Editing a nanobody against phosphohistidine phosphatase SixA

The target was phosphohistidine phosphatase SixA: MRLYLVQHGTAVPKDKDPERPLSKAGQTDVSRVASFLGRSGVHVARVLHSGKLRAQETALLLAEVISPGRLVEESAAPIGPNEATDKLIAFIESWPDADTIGDIMVVGHLPFMSKMVSQLVGTEQDTVVVHFQPGTVVALERGENGGGWTISWVMRPELLGG

The starting nanobody, numbered sequentially rather than by an antibody scheme, was: QWQLVESGGGLVQAGGSLRLSCTASGFHIRILVMGWYRQTAGNEREWVAFIDSDGSTDYADSVKGRFTISRDNAKNTVYLQMNSLKPEDTAVYYCAAGLSAASGRWQYWGQGTPVTVSS

Co-folded model of the target and the binder:
């Protein structure tokens, strides 16, 4: 099973727009990442998000390119910035066989996504393993026979001109 | 759950006007292309108009100059102002939303609102 953890793209500051949609730069960065992932053969069955506007917009831009069904859904497990990670981990571990349904992408926030990565790879949740930038995608693969998770790659928008 | 809901349809005399509304719930339309389609019984849906996220618009030749599409992202709503209506405009009108109009693949569809233009 492959899992993709994403920090939403750059959002408008709260004092300019309380709903904090993606900025123009954030949209551009996420579109570049989506295009690169699509050319690289990354596909996901669906893209889950936190329900925040910036996460939903990020999910929409990614799914347009890398989700064949363009399936975008709000996560049933809470994935807000300060939520505990345990419910999302339980959801992911209950996810049906990826060969049957496909891989999953989850769009959320810091520090939550950093804690997710650290816990999945088997370290303390506050230990920083990945330096996120808005629009960063972390790819993880689960070991055979229910082994731990390993980071396959990290794509930060700076590598693509962001 | 997410949905698009059309309203404003009904019966109107030829030469009259109607304003259709389409409101999204469960998702925000800000970065989406919004479009209108119409369908008569036994026929495929016919494209009417779209409006891109930047406000750019395009119209089918049959409605140019008579119909105006607009959007209000704060109200999560798109409108179709239909003027100088003709009997051939009679159809069920559907709202659609997606990231690209060029592919003709729309992610969200409404249930439709009937419009009848009489004599």
């Amino acid at each position: 099973m492959r899992l993709y953890l994403v920090q939403h793209g750059t959002a408008v500051p709260k004092d300019k727009d309380p709903e904090r949609p993606l900025s123009k730069a954030g949209q551009t960065d996420v579109s570049r990442v989506a295009s690169f992932l699509g050319r690289s053969g990354v596909h996901v069955a669906r893209v889950l998000h936190s329900g925040k506007l910036r996460a939903q917009e990020t999910a929409l831009l990614l799914a347009e390119v890398i989700s064949p069904g363009r399936l975008v859904e709000e996560s049933a497990a809470p994935i807000g910035p300060n939520e505990a990670t345990d419910k999302l981990i339980a959801f992911i571990e209950s996810w049906p066989d990826a060969d049957t349904i496909g891989d999953i992408m989850v769009v959320g926030h810091l520090p939550f996504m950093s804690k997710m990565v650290s816990q999945l790879v088997g370290t303390e949740q506050d230990t920083v393993v990945v330096h996120f930038q808005p629009g960063t995608v972390v790819a993880l693969e689960r070991g055979e026979n229910g082994g731990g998770w390993t980071i396959s790659w990290v794509m930060r928008p700076e590598l693509l001109g962001g | 759950q997410w949905q698009l809901v059309e309203s404003g349809g009904g019966l109107v005399q030829a030469g009259g006007s109607l304003r259709l509304s389409c409101t999204a719930s469960g998702f925000h339309i800000r970065i989406l292309v919004m479009g209108w389609y119409r369908q008569t019984a036994g026929n495929e849906r016919e494209w009417v108009a779209f409006i891109d996220s930047d406000g750019s618009t395009d119209y089918a030749d049959s409605v140019k100059g008579r119909f105006t599409i607009s959007r209000d992202n704060a109200k999560n709503t798109v409108y179709l102002q239909m003027n100088s209506l003709k009997p051939e405009d009679t159809a069920v009108y559907y709202c659609a939303a997606g990231l690209s109009a060029a592919s003709g693949r729309w992610q969200y569809w409404g249930q439709g609102t009937p419009v009848t233009v009489s004599s």

Every structure and every effect on binding described here was computed, and none was measured.

Round 1. When we introduced H28→R in CDR1 and Q107→F in CDR3, what we saw was tighter predicted binding. The binder's R28 kept the histidine's contact with target L53 and its backbone hydrogen bond to target Q56, and added a salt bridge to target E19. Binder Q107 had rested against target R70 and hydrogen-bonded to its backbone. Phenylalanine gave up that bond but spread across target L60, A63, E64, R70 and V72, while binder I31 lost touch with L60. Both the new charge pair and the ring's cover of nonpolar surface could have helped, and this round did not separate them. The pair became the running best.

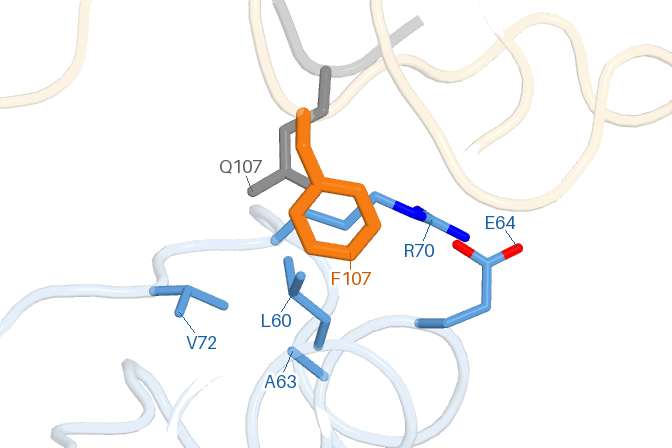
Binder edit Q107→F is shown with the old side chain in gray, the new one in orange, and target L60, A63, E64, R70 and V72 in blue. Throughout, dashed lines are the polar contacts of just the one model drawn; the discussion ignores those that don't recur across predictions.

Round 2. As for L32→F in CDR1, this binder was predicted to hold the target far more loosely than the running best. The leucine had only grazed target L60, and with phenylalanine no reliable complex emerged. The larger ring may have disturbed the shape of the loop, but so faint an original contact did not explain the loss. L32 stayed.

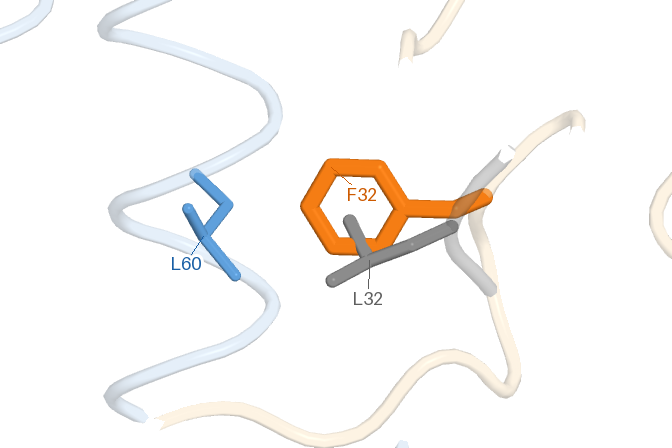
Binder edit L32→F is shown beside target L60.

Round 3. With A101→P and F107→H in place in CDR3, the binder was expected to bind worse. Neither alanine nor proline at 101 made a lasting contact with SixA. Histidine at 107 hydrogen-bonded to target E64 and lay against E64 and R70, but let go of target L60, A63 and V72. Binder L99 also lost target L60. Reduced nonpolar contact was a likely cause, although proline could also have constrained the loop. Neither edit was kept.

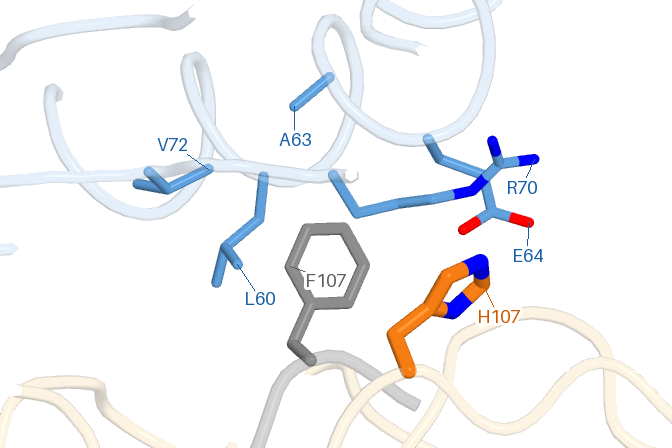
Binder edit F107→H is shown with target L60, A63, E64, R70 and V72.

Round 4. Predicted affinity after R28→Y and F107→R stood far below that of the running best. The variant could not be placed on SixA with confidence. Tyrosine removed the charge that had paired with target E19, and arginine put a positive charge where phenylalanine had covered nonpolar side chains next to target R70. Either edit might have done the damage, and both were dropped.

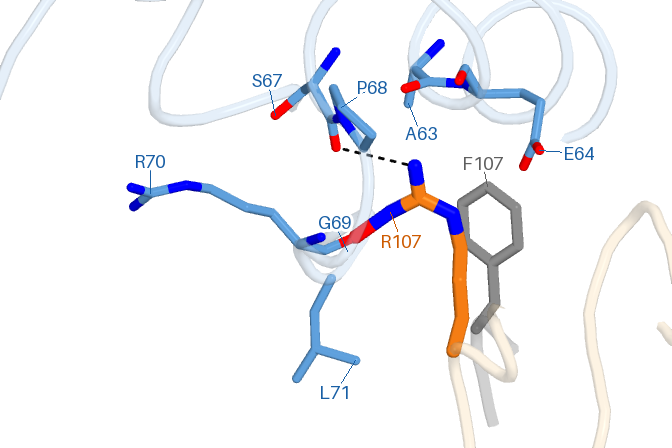
Binder edit F107→R is shown with target A63, E64, S67, P68, G69, R70 and L71.

Round 5. When we introduced F27→V in CDR1, the prediction was much tighter binding. The binder's phenylalanine had hardly reached target Q56, whereas the smaller valine settled against it. A short, branched side chain may have let the loop fit more comfortably along the target helix, though that one contact seemed too modest to explain the whole gain. V27 joined R28 and F107 in the running best.

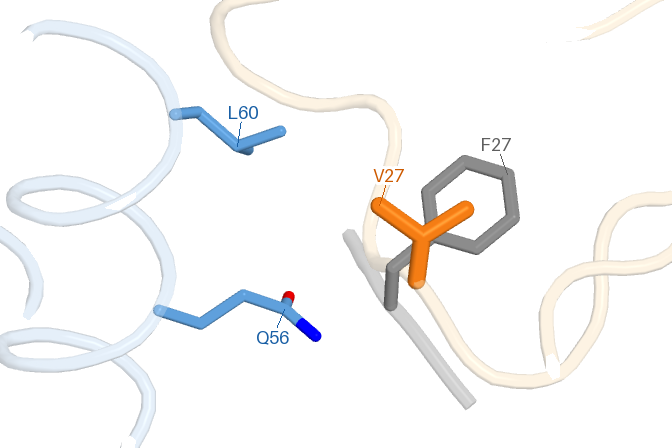
Binder edit F27→V is shown with target Q56 and L60.

Round 6. As for F107→H on its own, the modelled binding was looser. Histidine again hydrogen-bonded to target E64, but of the five target residues that phenylalanine had covered, it leaned only on R70. Elsewhere, binder V27 gained target L60 and binder R105 stopped resting on target R70. With no accompanying proline, the loss could be assigned to position 107, where a hydrogen bond apparently did not repay the lost nonpolar contact. F107 stayed.

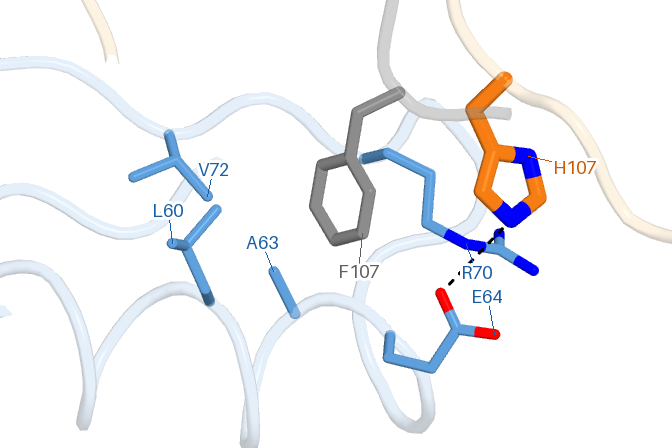
Binder edit F107→H is shown among target L60, A63, E64, R70 and V72.

Round 7. With R105→Y in place in CDR3, the binder was predicted to bind far worse. In the running best, R105 formed a salt bridge with target E64 and lay against target R70, despite their like charges. Tyrosine kept the R70 contact and hydrogen-bonded to the backbone of target G69, but lost the salt bridge. Removing an apparent repulsion therefore brought no net benefit, perhaps because the attraction to the glutamate mattered more. The edit was discarded.

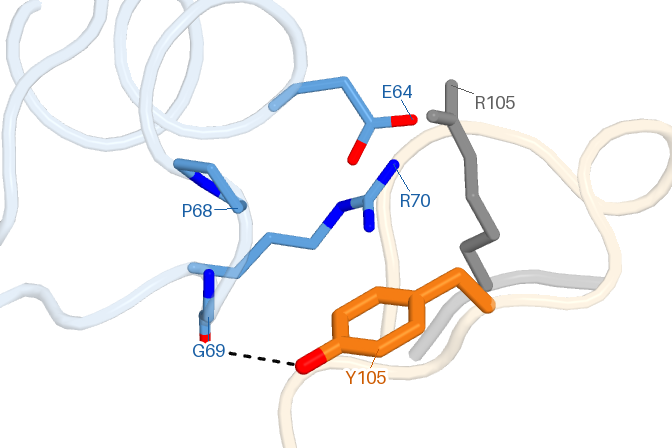
Binder edit R105→Y is shown with target E64, P68, G69 and R70.

Round 8. Computed affinity after I31→N in CDR1 fell far below that of the running best. At this stage the isoleucine nestled against target E57, L60 and L61, all on one helix. The asparagine variant gave no trustworthy arrangement of the two proteins. Asparagine is not much smaller, but its amide needs water or hydrogen-bond partners, so it was probably a poor match for the two leucines. I31 was retained.

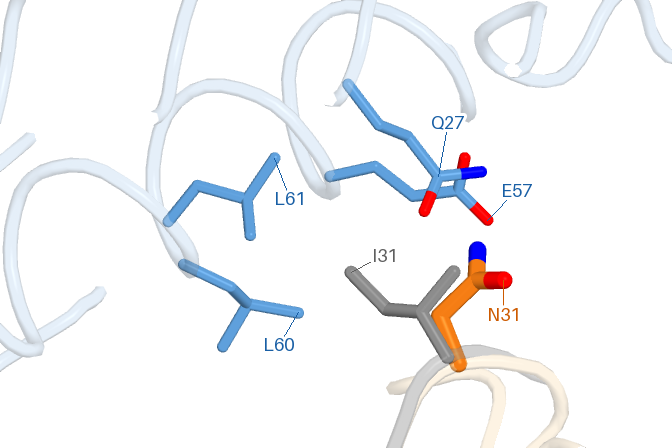
Binder edit I31→N is shown with the variant laid onto the earlier design's pose, near target Q27, E57, L60 and L61.

Round 9. When we introduced R105→V, we saw looser predicted binding. Valine still touched target R70 and removed the like charge beside it, but could not form the salt bridge to target E64. Two quite different neutral side chains had now fallen short of arginine, which suggested a role for its charge or reach. The contacts did not explain why valine cost less than tyrosine. R105 stayed.

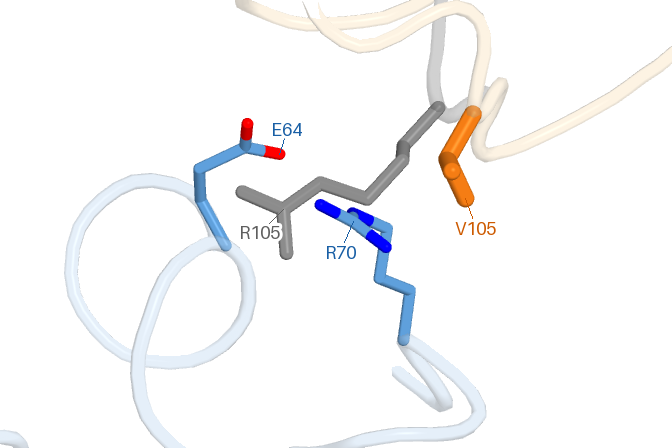
Binder edit R105→V is shown with target E64 and R70.

Round 10. As for G26→S in CDR1, this binder was predicted to hold SixA more tightly. Glycine and serine made the same backbone hydrogen bond to target Q56, so the contacts offered no explanation. Serine allows fewer backbone conformations than glycine and may have steadied the loop in a useful shape. S26 was carried forward in the new running best.

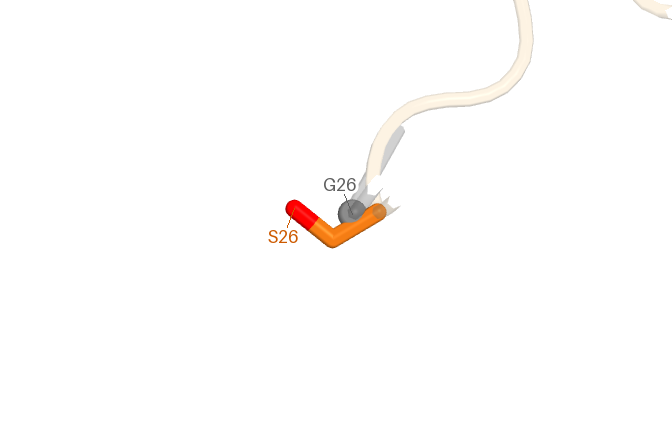
Binder edit G26→S is shown with no target residue close enough to be drawn.

Round 11. With S103→R and F107→L in place in CDR3, the binder was expected to bind much worse. Binder S103 had just brushed target E64, and arginine there found no consistent partner. Leucine at 107 kept only target R70, losing L60, A63, E64 and V72, although binder V27 and I31 both gained contact with target L60. This suggested that position 107 needed the breadth of a ring as well as nonpolar character, but a cost from R103 could not be excluded. Both edits were dropped.

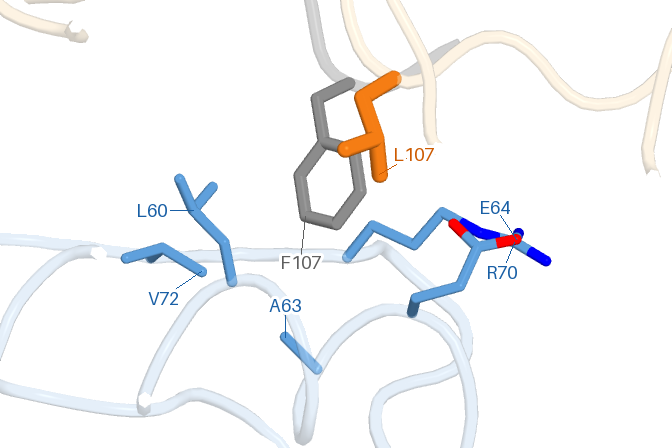
Binder edit F107→L is shown with target L60, A63, E64, R70 and V72.

Round 12. Predicted affinity after V27→F and I31→F stood far below that of the running best. By now binder V27 only skimmed target Q56 and L60, while binder I31 sat against target E57 and L61. With both rings present, no dependable complex was obtained. The first edit reversed the favorable change of round 5, and the second may have crowded the target helix, but their shares of the loss were unknown. Neither was carried forward.

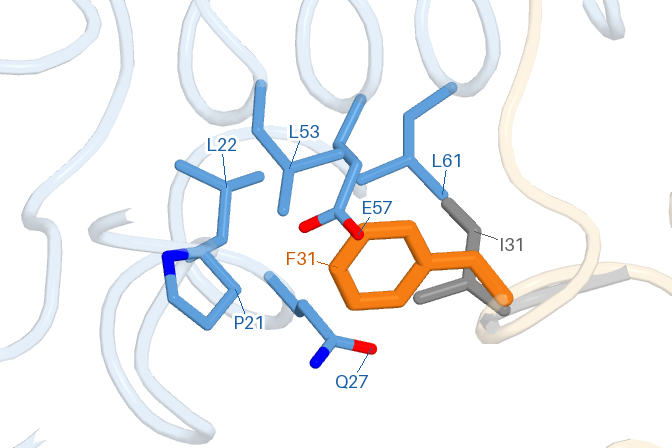
Binder edit I31→F is shown with the variant laid onto the earlier design's pose, near target P21, L22, Q27, L53, E57 and L61.

Round 13. When we introduced R30→Q in CDR1, the modelled binding became far looser. The binder's arginine had done three jobs: it lay against target P21, hydrogen-bonded to the backbone of target L22, and formed a salt bridge with target E57. With glutamine, the binder's placement became uncertain. Glutamine can donate hydrogen bonds, but being shorter and neutral, it probably could not tie the target's loop and helix to the binder in the same way. R30 stayed.

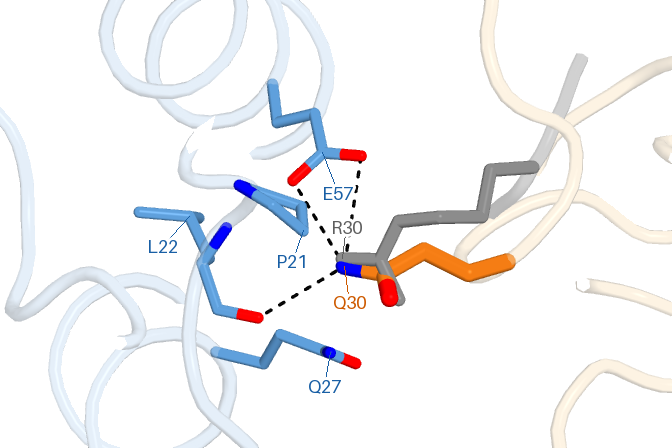
Binder edit R30→Q is shown with target P21, L22, Q27 and E57.

Round 14. As for R30→Y together with R105→K, the prediction was a far looser hold on SixA. No convincing bound structure emerged. Tyrosine could not reproduce the salt bridge to target E57, whereas lysine at least preserved the charge of the binder arginine that had lain beside target R70. Round 13 made position 30 the likelier culprit, but lysine was never tested alone. The running best kept both arginines.

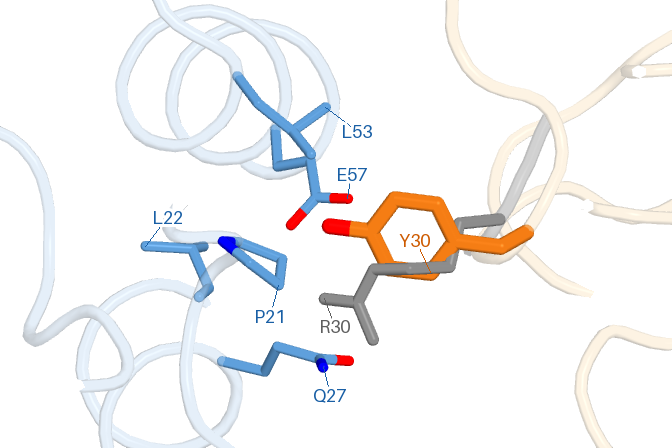
Binder edit R30→Y is shown with the variant laid onto the earlier design's pose, near target P21, L22, Q27, L53 and E57.

Round 15. With F107→H in place, now alongside S26, the binder was predicted to bind far worse. This time histidine touched target L60, A63, E64 and R70, missing only V72, and hydrogen-bonded to E64 and the backbone of L60. Yet the CDR1 contacts changed as well. Binder S26 lost its bond to target Q56, binder R30 traded its bonds to target L22 and E57 for salt bridges with target D17 and E19, and binder I31 picked up target L53. The new polar contacts seemed to come at the expense of better ones across the interface, and F107 stayed.

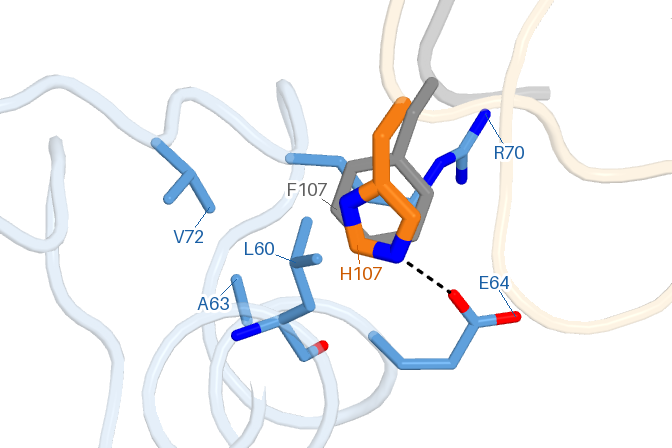
Binder edit F107→H is shown beside target L60, A63, E64, R70 and V72.

Round 16. Computed affinity after L99→R in CDR3 stood below that of the running best. The leucine had fitted against target L60, L61 and E64. Arginine kept the latter two and added a salt bridge to E64, but lost L60. Its long stem presumably replaced part of the leucine's nonpolar surface, and the charge pair did not appear to make up the rest. L99 was retained.

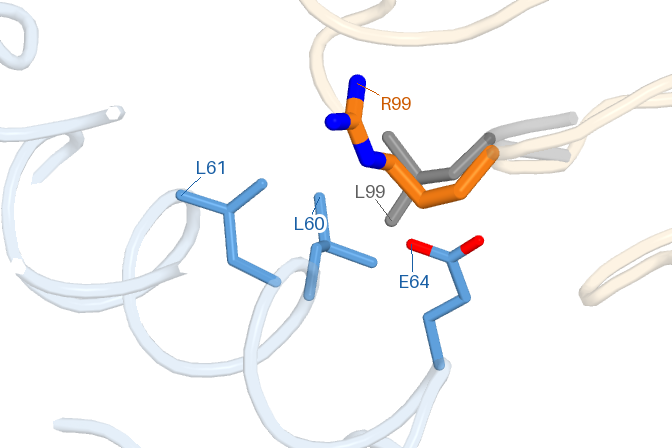
Binder edit L99→R is shown with target L60, L61 and E64.

Round 17. When we introduced I31→L, we saw weaker predicted binding. Leucine kept the isoleucine's contact with target E57 but exchanged target L61 for the polar target Q27. The two side chains have the same atoms and differ in where they branch, so shape seemed to matter here along with hydrophobicity. I31 stayed.

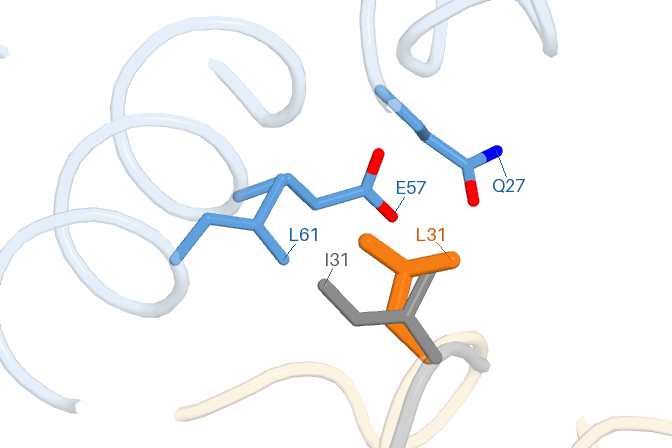
Binder edit I31→L is shown with target Q27, E57 and L61.

Round 18. Predicted affinity after L99→N lay far below that of the running best. Asparagine scarcely reached target L60, L61 and E64, where leucine had sat snugly, and the binder shifted on SixA. As in round 15, binder S26 lost target Q56, binder R30 left target L22 and E57 for D17 and E19, and binder I31 gained target L53. A short polar side chain apparently could not hold this part of the helix, which even arginine had partly managed. The edit was discarded.

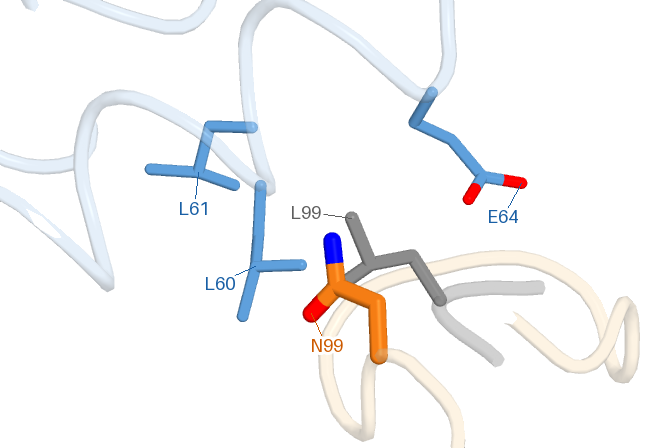
Binder edit L99→N is shown with target L60, L61 and E64.

The best design overall came from round 10. It carried G26→S, F27→V, H28→R and Q107→F, had a confidently modelled interface, and was predicted to bind far better than the starting nanobody.

Its sequence was: QWQLVESGGGLVQAGGSLRLSCTASSVRIRILVMGWYRQTAGNEREWVAFIDSDGSTDYADSVKGRFTISRDNAKNTVYLQMNSLKPEDTAVYYCAAGLSAASGRWFYWGQGTPVTVSS

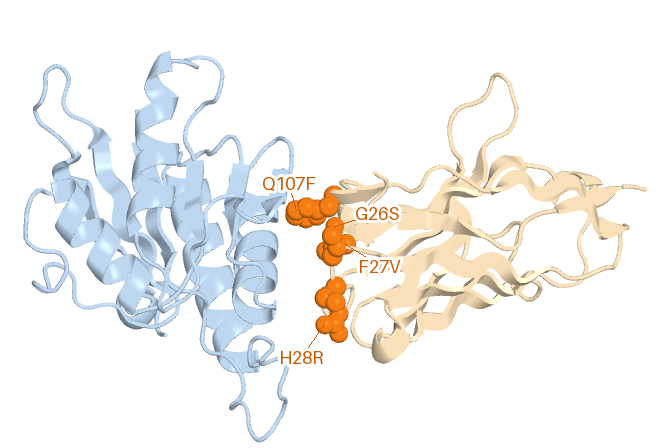
The whole final complex is shown with the target in pale blue, the binder in pale orange, and the side chains that differ from the start as orange spheres.

So what did SixA want from a binder? The predictions favored well-fitted nonpolar side chains around the helix bearing target L60 and L61. These were isoleucine at binder position 31, leucine at 99, and phenylalanine at 107, whose ring extended to target R70 and V72. Beside that patch they favored arginine at binder position 30, linking target E57 to the backbone of target L22. Arginine at 28 paired with target E19, though its benefit was never isolated. Serine at 26 and valine at 27 were each preferred, possibly for their effect on the shape of CDR1. Arginine at 105 outperformed both neutral replacements despite neighboring target R70, although its salt bridge to target E64 was absent from the final model, leaving the reason uncertain.

The predictions argued against polar or charged replacements at binder positions 31, 99 and 107, against phenylalanine at 27 or 32, and against giving up arginine at 30 or 105. They repeatedly favored keeping the nonpolar fit over trading it for another hydrogen bond or salt bridge.